# Side-chain swaps in a minibinder against a bacterial NifU family protein

The target is a bacterial protein of the NifU family, a group associated with iron-sulfur cluster assembly. The site comprises its C-terminal strand, which ends in two methionines, and a neighboring helix and loop.

Target sequence: MSDLVQIVAEPTPNPNSMKFSWGSPVLDEGGPFDFPNAAAAEKSSPLAARIFRQNGVLGVFIARDFVSVTRHPGVGWEGLQGGIADVLREHVASGEAAVSAEAVTAPPAADPGDIESRIRAILDRDIRPAVAMDGGDIQFVGYNAGVVMLQMKGSCSGCPSSTATLKMGVENRLRQEIPEITEVLAMM

Starting binder, 88 residues: SNHIPEAKLIEDKDGNIYRVTLRVKKSEYDRVADKMFEFFRDINEEIERLGEPSKKDVERIIEKFREFARKQKGVKVEVDVKILKENQ

This is the structural model for those sequences.
């Protein structure tokens, strides 16, 4: 009996994001939809809410033909990927809609994986070379709901005044190109 | 933004992920910056000693953030706690 749907999981250019599909539409109409936290998911998407129950999920993006999941960087894909695939198989078998009818009228959301790629590009191009001249580094930790999380390394982490000045400069630079960003956090 | 936010991500043994953020006005940051640096260092050492903190351990750590904020005379330190992942 071959009635089980096969979930295809594909890496993306963002290592903290994974794309899932199964050869048929996820959405019948509307979207894409971005769920930056479990509370947003509980409001509008039973599917996204179930995905958020998996360990280490920071975001769910639902497009017409795929679902993209963003993980906490400290959580490996090995167990998480399988858990997400199980949720998706159950969803497909249920025949239920991925999002509520009320959510269908919302404007299309930007893919948060695209925003992370833009953040990494700006950091690599504009920020990390200058910081490296001073013996430091800045690592991207994550992006969620307008909030960018960065880890300061080396000389950047050892002096509170220098760290604050650098963080504000990084925030200004990122927000110039990505107006969706509302805050940049220094992870300690 | 007129605030300097500094944060810690904490994962408990059940896979829940918390973000605890301290926020201080930019104009007041230098007055508390050294104390905040020492506080985060102490928190990091405690988390390392715990290895896999329980939910109760994380609640205790969060209370330490709130106590630190309350102890700062003349500088308002705001504490924000977000649960980024809740495992059921």
């Amino acid at each position: 009996m071959s009635d089980l749907v096969q979930i295809v999981a594909e890496p993306t250019p963002n290592p903290n994001s994974m794309k899932f599909s199964w050869g048929s539409p996820v959405l019948d109409e509307g979207g894409p939809f971005d769920f930056p936290n479990a509370a947003a998911a509980e409001k509008s998407s039973p599917l996204a809410a179930r995905i958020f129950r998996q360990n280490g999920v920071l975001g769910v993006f639902i497009a017409r033909d795929f679902v993209s999941v963003t993980r906490h960087p400290g959580v490996g894909w090995e167990g998480l990927q399988g858990g997400i695939a199980d949720v998706l198989r159950e969803h497909v078998a249920s025949g239920e809609a991925a999002v509520s009818a009320e959510a269908v009228t919302a404007p299309p959301a930007a893919d948060p994986g695209d925003i992370e790629s833009r953040i990494r590009a700006i950091l690599d191009r504009d920020i990390r070379p200058a910081v490296a001249m001073d013996g430091g580094d800045i690592q991207f930790v994550g992006y969620n709901a307008g909030v960018v999380m960065l880890q300061m390394k080396g000389s950047c982490s050892g002096c509170p005044s220098s760290t604050a000045t650098l963080k504000m400069g990084v925030e200004n630079r990122l927000r110039q190109e990505i107006p969706e960003i509302t805050e940049v956090l220094a992870m300690m | 933004s007129n605030h300097i936010p500094e944060a810690k991500l904490i994962e408990d043994k059940d896979g829940n992920i918390y973000r605890v953020t301290l926020r201080v006005k930019k104009s007041e940051y230098d007055r508390v910056a050294d104390k905040m640096f020492e506080f985060f260092r102490d928190i990091n050492e405690e988390i390392e000693r715990l290895g896999e903190p329980s939910k109760k351990d994380v609640e205790r750590i969060i209370e330490k953030f709130r106590e630190f904020a309350r102890k700062q005379k003349g500088v308002k330190v705001e504490v924000d706690v977000k649960i980024l992942k809740e495992n059921q």

All structures and binding outcomes described here are computer predictions, not measurements.

In the starting design, binder P5 and A7 pair the first strand with the target through backbone hydrogen bonds to target A186 and M188. The binder's second strand lies over target E183 and L185, and its first helix meets target P160, A164 and M188. Each trial makes one or more swaps in the baseline, meaning the best binder so far, and is compared with it.

## Trial 1: K8L

K8L comes out behind in the prediction and is not kept. Binder K8, on the first strand, only grazes target M187 and M188. Leucine might seem a good neighbor for methionines, but the variant has no reliable placement on the target, and the slight original contacts do not explain the loss.

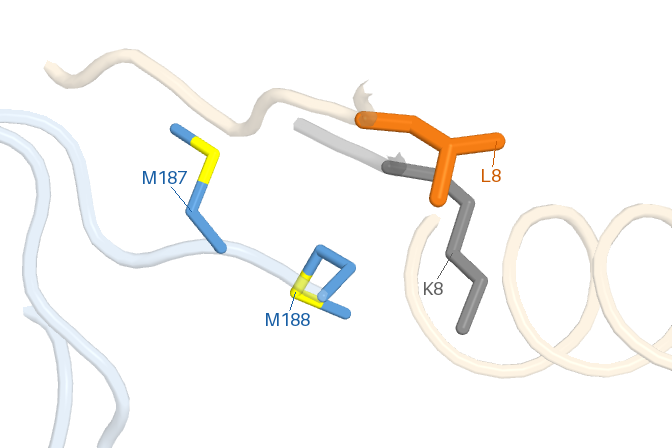
K8L near target M187 and M188, with the old side chain in gray, the new one in orange and target residues in blue. Only one of the repeated predictions is pictured each time, with dashes for its possible hydrogen bonds; the discussion ignores those that don't recur across predictions.

## Trial 2: R19K

R19K is predicted to weaken binding greatly, so arginine stays. Binder R19, on the second strand, rests against target L185, whereas the lysine variant's position is uncertain. Because the positive charge is preserved, the result suggests that arginine's reach or its flat guanidinium group matters.

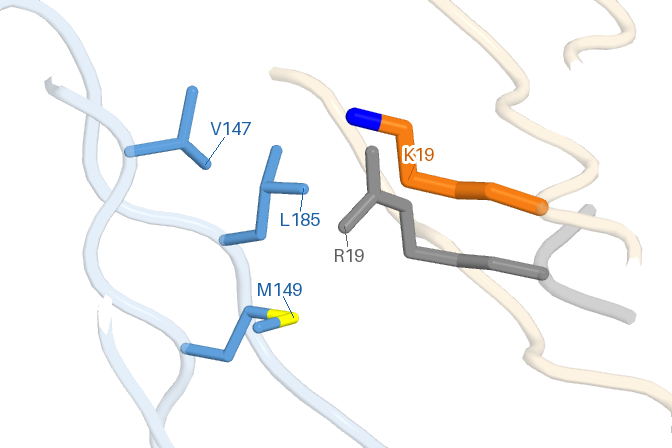
R19K beside target V147, M149 and L185.

## Trial 3: L9A

L9A ranks far worse than the baseline and is discarded. On the binder's first strand, L9 lies against target H72 and M187. Alanine probably leaves too little side chain to cover them, although the new complex is too uncertain to show this.

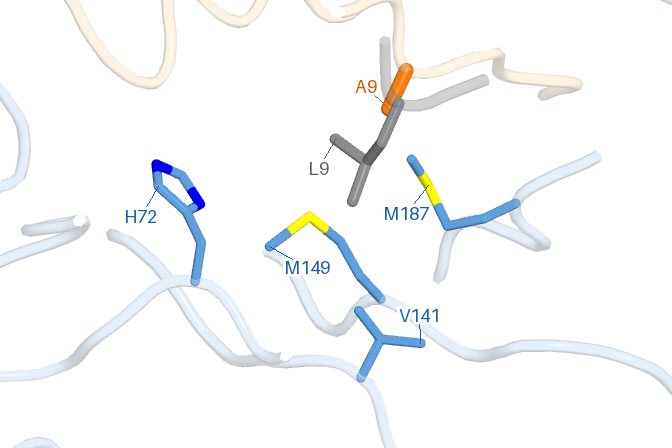
L9A with target H72, V141, M149 and M187.

## Trial 4: L9Y

With L9Y, the modelled interface deteriorates sharply, and leucine is retained. A bulky ring with a hydroxyl replaces the aliphatic group next to target H72 and M187, and no dependable binding arrangement emerges. Taken with the alanine result, this suggests a need for a particular size and shape.

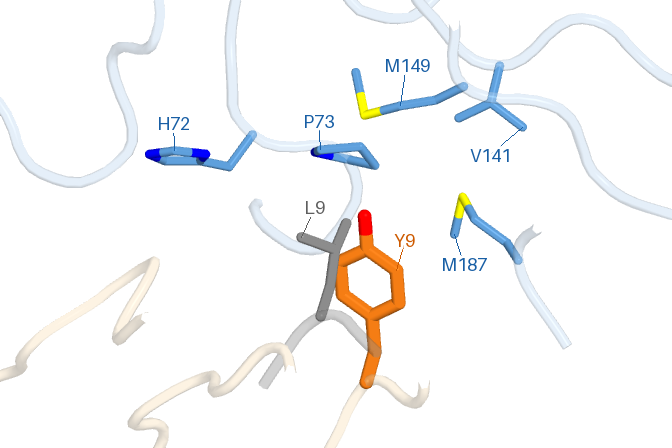
L9Y among target H72, P73, V141, M149 and M187.

## Trial 5: L9I + N87D

L9I + N87D is predicted to impair binding, and neither swap is kept. Isoleucine moves the branch point of binder residue 9, which meets target H72 and M187 in the baseline. N87D adds a negative charge to a binder loop that only brushes target R53 and N55. The variant's contacts are unresolved, and the loss cannot be assigned to either swap.

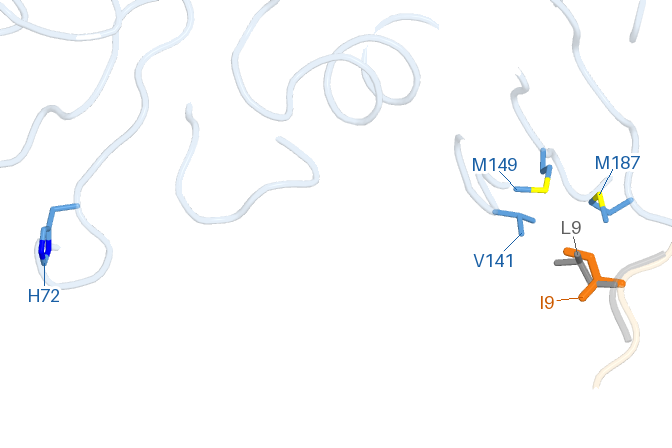
L9I beside target H72, V141, M149 and M187.

## Trial 6: I17E + D34E

I17E + D34E ranks worse, leaving the baseline unchanged. Binder I17, on the second strand, leans on target H72, while binder D34, on the first helix, makes marginal contact with target P160. Charging a nonpolar contact could be costly, but the acid at position 34 lengthens at the same time and the variant cannot be placed reliably, so the cause remains open.

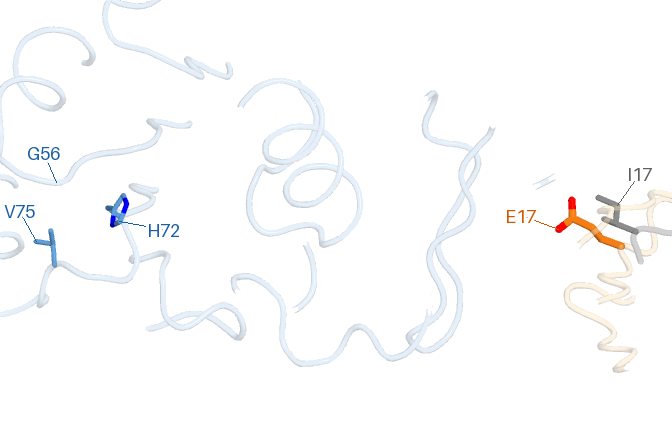
I17E near target G56, H72 and V75.

## Trial 7: R23N

R23N falls far behind in the prediction and is dropped. Binder R23, on the second strand, forms a salt bridge with target E183. Asparagine is short and neutral, so loss of that charge pair is a likely reason the variant finds no well-defined position.

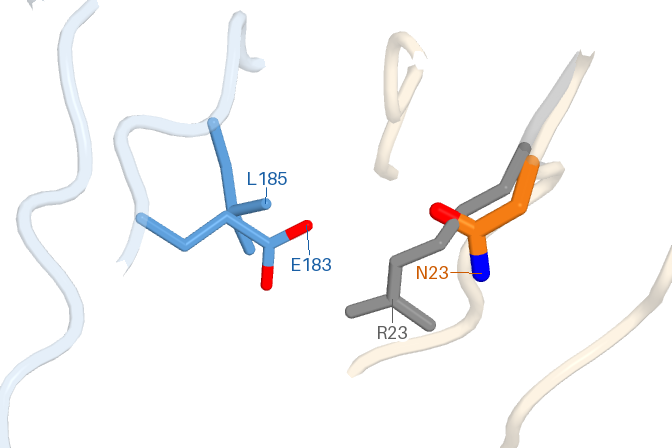
R23N laid onto the baseline's pose, with target E183 and L185.

## Trial 8: K8I

K8I is predicted to weaken binding, and lysine remains. As with leucine, a light touch on target M187 and M188 gives way to an uncertain complex. Both swaps remove a positive charge near the target's C-terminus, which may matter more than any added nonpolar surface.

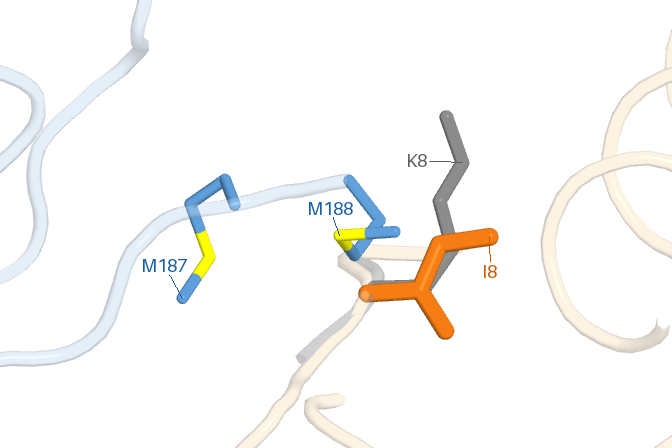
K8I next to target M187 and M188.

## Trial 9: R23M

The modelled interface deteriorates severely with R23M, which is not adopted. Methionine retains much of arginine's length but cannot form the salt bridge to target E183, and the binder's placement becomes unreliable. Large losses with both a short polar and a long nonpolar replacement point to the charge as the important feature.

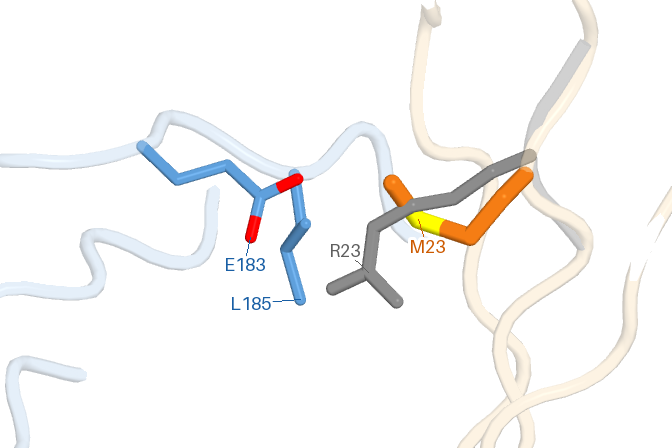
R23M superimposed on the baseline's pose, beside target E183 and L185.

## Trial 10: D30N

D30N ranks worse and is set aside. Binder D30, on the first helix, scarcely reaches target S161. The amide keeps roughly the same shape without the charge, yet the variant has no trustworthy bound geometry. The contacts offer no clear explanation.

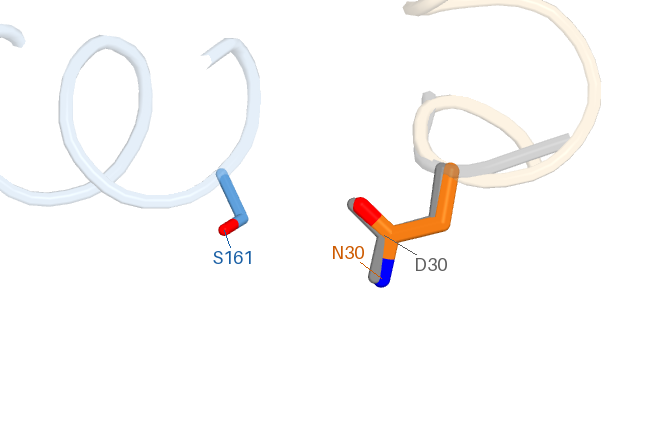
D30N near target S161.

## Trial 11: I17Y

I17Y is predicted to impair binding severely, so isoleucine stays. Its contact with target H72 has no reliable counterpart in the tyrosine variant. A compact aliphatic group may suit this strand position better than a larger or more polar one, which would also fit the paired trial containing I17E.

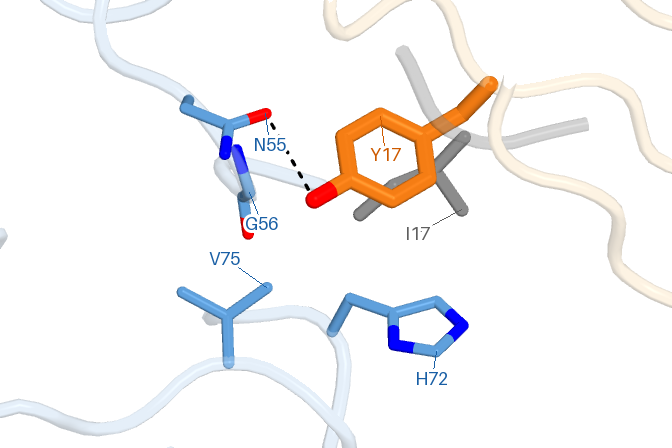
I17Y with target N55, G56, H72 and V75.

## Trial 12: A33V

A33V comes out behind in the prediction and is not retained. Binder A33, on the first helix, sits against target P160. Valine could crowd that ring, and its branched side chain is less favorable in a helix, but the variant's structure is too uncertain to distinguish these explanations.

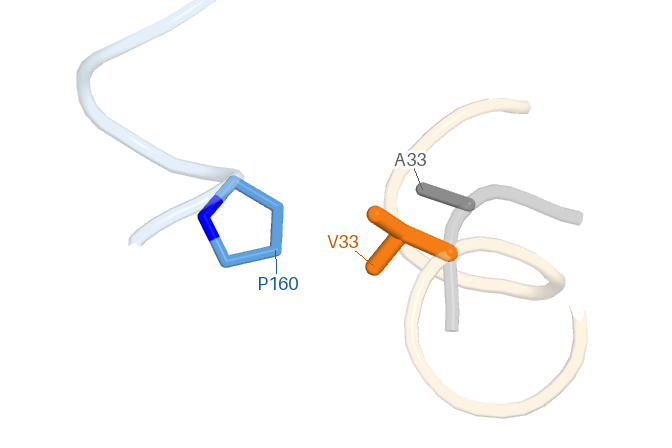
A33V beside target P160.

## Trial 13: I4F

I4F ranks about level with the baseline, which keeps isoleucine. Either side chain on the binder's first strand covers target A164 and M168. Elsewhere, binder F37 gains contact with target G158, while binder A7 loses contact with target L185. This nonpolar patch appears to accept a ring without benefiting from it.

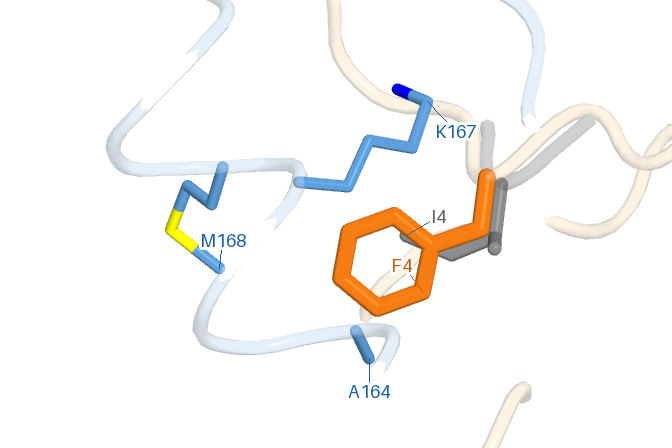
I4F with target A164, K167 and M168.

## Trial 14: E6R

E6R ranks far worse and is discarded. Binder E6, on the first strand, lies against target M188, while the arginine variant lacks a credible placement. A long, positive side chain may fit poorly beside the methionine or be repelled by nearby target K167.

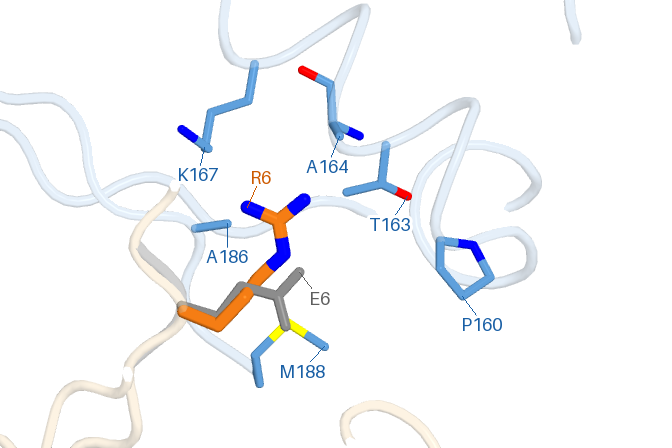
E6R laid onto the baseline's pose, among target P160, T163, A164, K167, A186 and M188.

## Trial 15: P5A

P5A comes out ahead in the prediction and becomes the baseline. On the binder's first strand, alanine gives up proline's packing against target E183 and L185 but keeps the backbone hydrogen bond with target A186. Binder S1 gains a backbone hydrogen bond to target E171, and binder F37 meets target G158. Proline restricts the backbone and lacks an amide hydrogen, so replacing it may let the paired strands settle more comfortably.

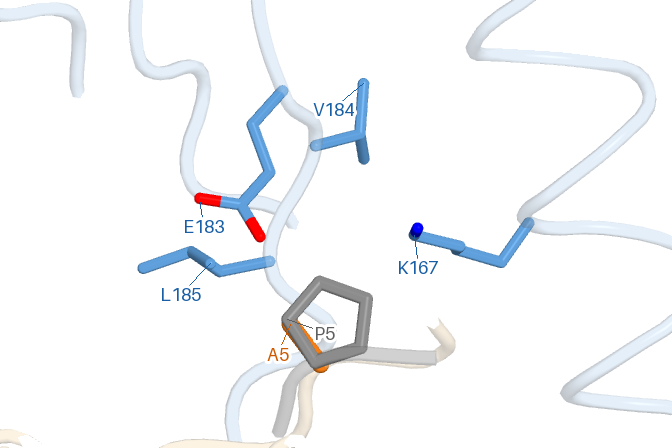
P5A alongside target K167, E183, V184 and L185.

## Trial 16: T21V + K26E

T21V + K26E is predicted to strengthen binding, and both swaps join P5A in the baseline. On the binder's second strand, T21 only skims target L185, whereas V21 packs against it, as suits the exchange of a hydroxyl for a methyl group. Binder residue 26, on the first helix, contacts target M168 both before and after its charge is reversed. The valine contact is a plausible contributor, but neither swap is tested alone.

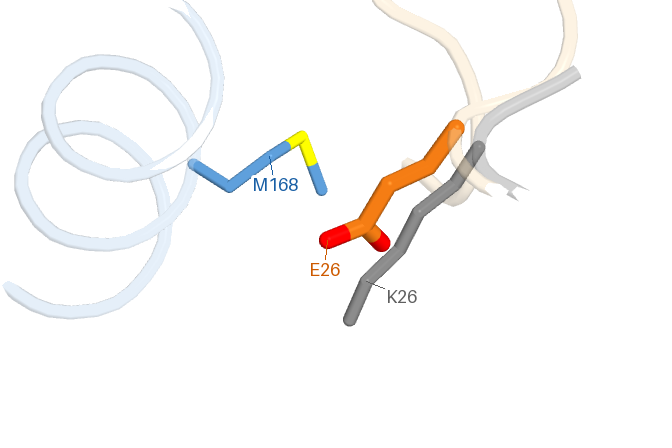
K26E next to target M168.

## Trial 17: R19G

R19G lands far behind the baseline in the prediction and is rejected. Glycine removes the side chain that covers target L185 and may also loosen the binder's second strand. No dependable complex results, as with lysine, supporting the inference that arginine's particular structure matters here.

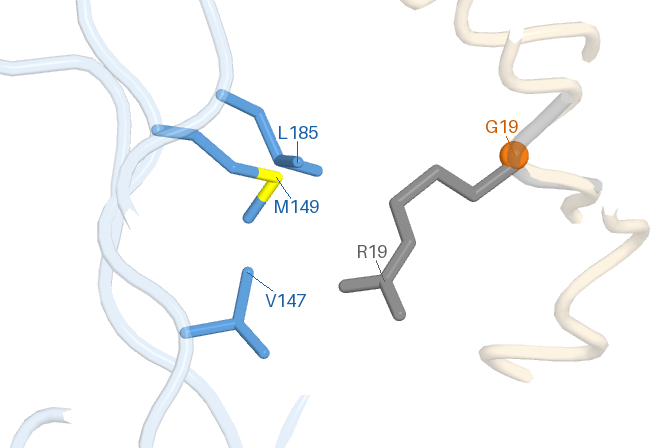
R19G superimposed on the baseline's pose, with target V147, M149 and L185.

## Trial 18: E6L

With E6L, the modelled interface improves greatly, and the swap is kept. Binder residue 6 still lies against target M188, now as a nonpolar partner. On the binder's first helix, Y29 gains a hydrogen bond to the backbone of target P160, and F37 gains contacts with target C159 and T163. Since leucine outranks both glutamate and arginine, this spot probably disfavors charge, and removing it may let the helix seat more closely.

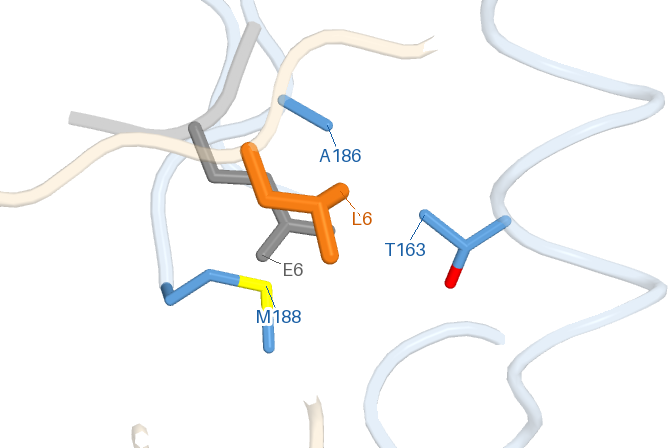
E6L beside target T163, A186 and M188.

## The final design

The best design overall carries P5A + E6L + T21V + K26E. It ranks far better than the start, and its interface is predicted with confidence.

Final binder sequence: SNHIALAKLIEDKDGNIYRVVLRVKESEYDRVADKMFEFFRDINEEIERLGEPSKKDVERIIEKFREFARKQKGVKVEVDVKILKENQ

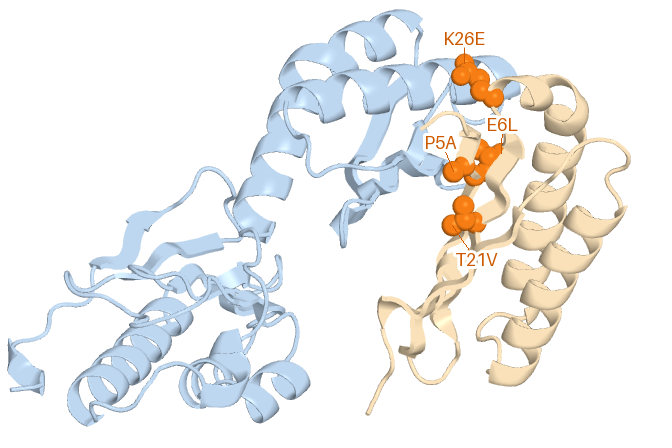
The whole final complex, with the target in pale blue, the binder in pale orange and side chains that differ from the start as orange spheres.

## What this target wants from a binder

The predictions favor a binder strand paired with the target's C-terminal strand, with binder A5 and A7 making backbone hydrogen bonds to target A186 and M188. Alanine is preferred to proline at binder position 5, and leucine to either charged residue at position 6, against target M188. Binder position 4 accepts isoleucine or phenylalanine over target A164 and M168. At binder position 9, beside target M187, leucine ranks far above alanine or tyrosine.

On the binder's second strand, the predictions favor R19 against target L185 and R23 paired with target E183. Binder V21 also covers target L185, though its benefit is seen only together with E26. The binder's first helix supplies a small A33 against target P160, with aromatic Y29, F37 and F40 covering the surface around target P160 and M188; those aromatics are not varied.

Added nonpolar surface is not favored everywhere. Binder K8, which hydrogen bonds to the backbone of target M188 in the final model, ranks above both leucine and isoleucine. The predictions also argue against replacing binder R19 or R23, placing arginine at position 6, enlarging A33, neutralizing D30 or putting tyrosine at position 17, even though the last two positions make no clear contact in the final interface.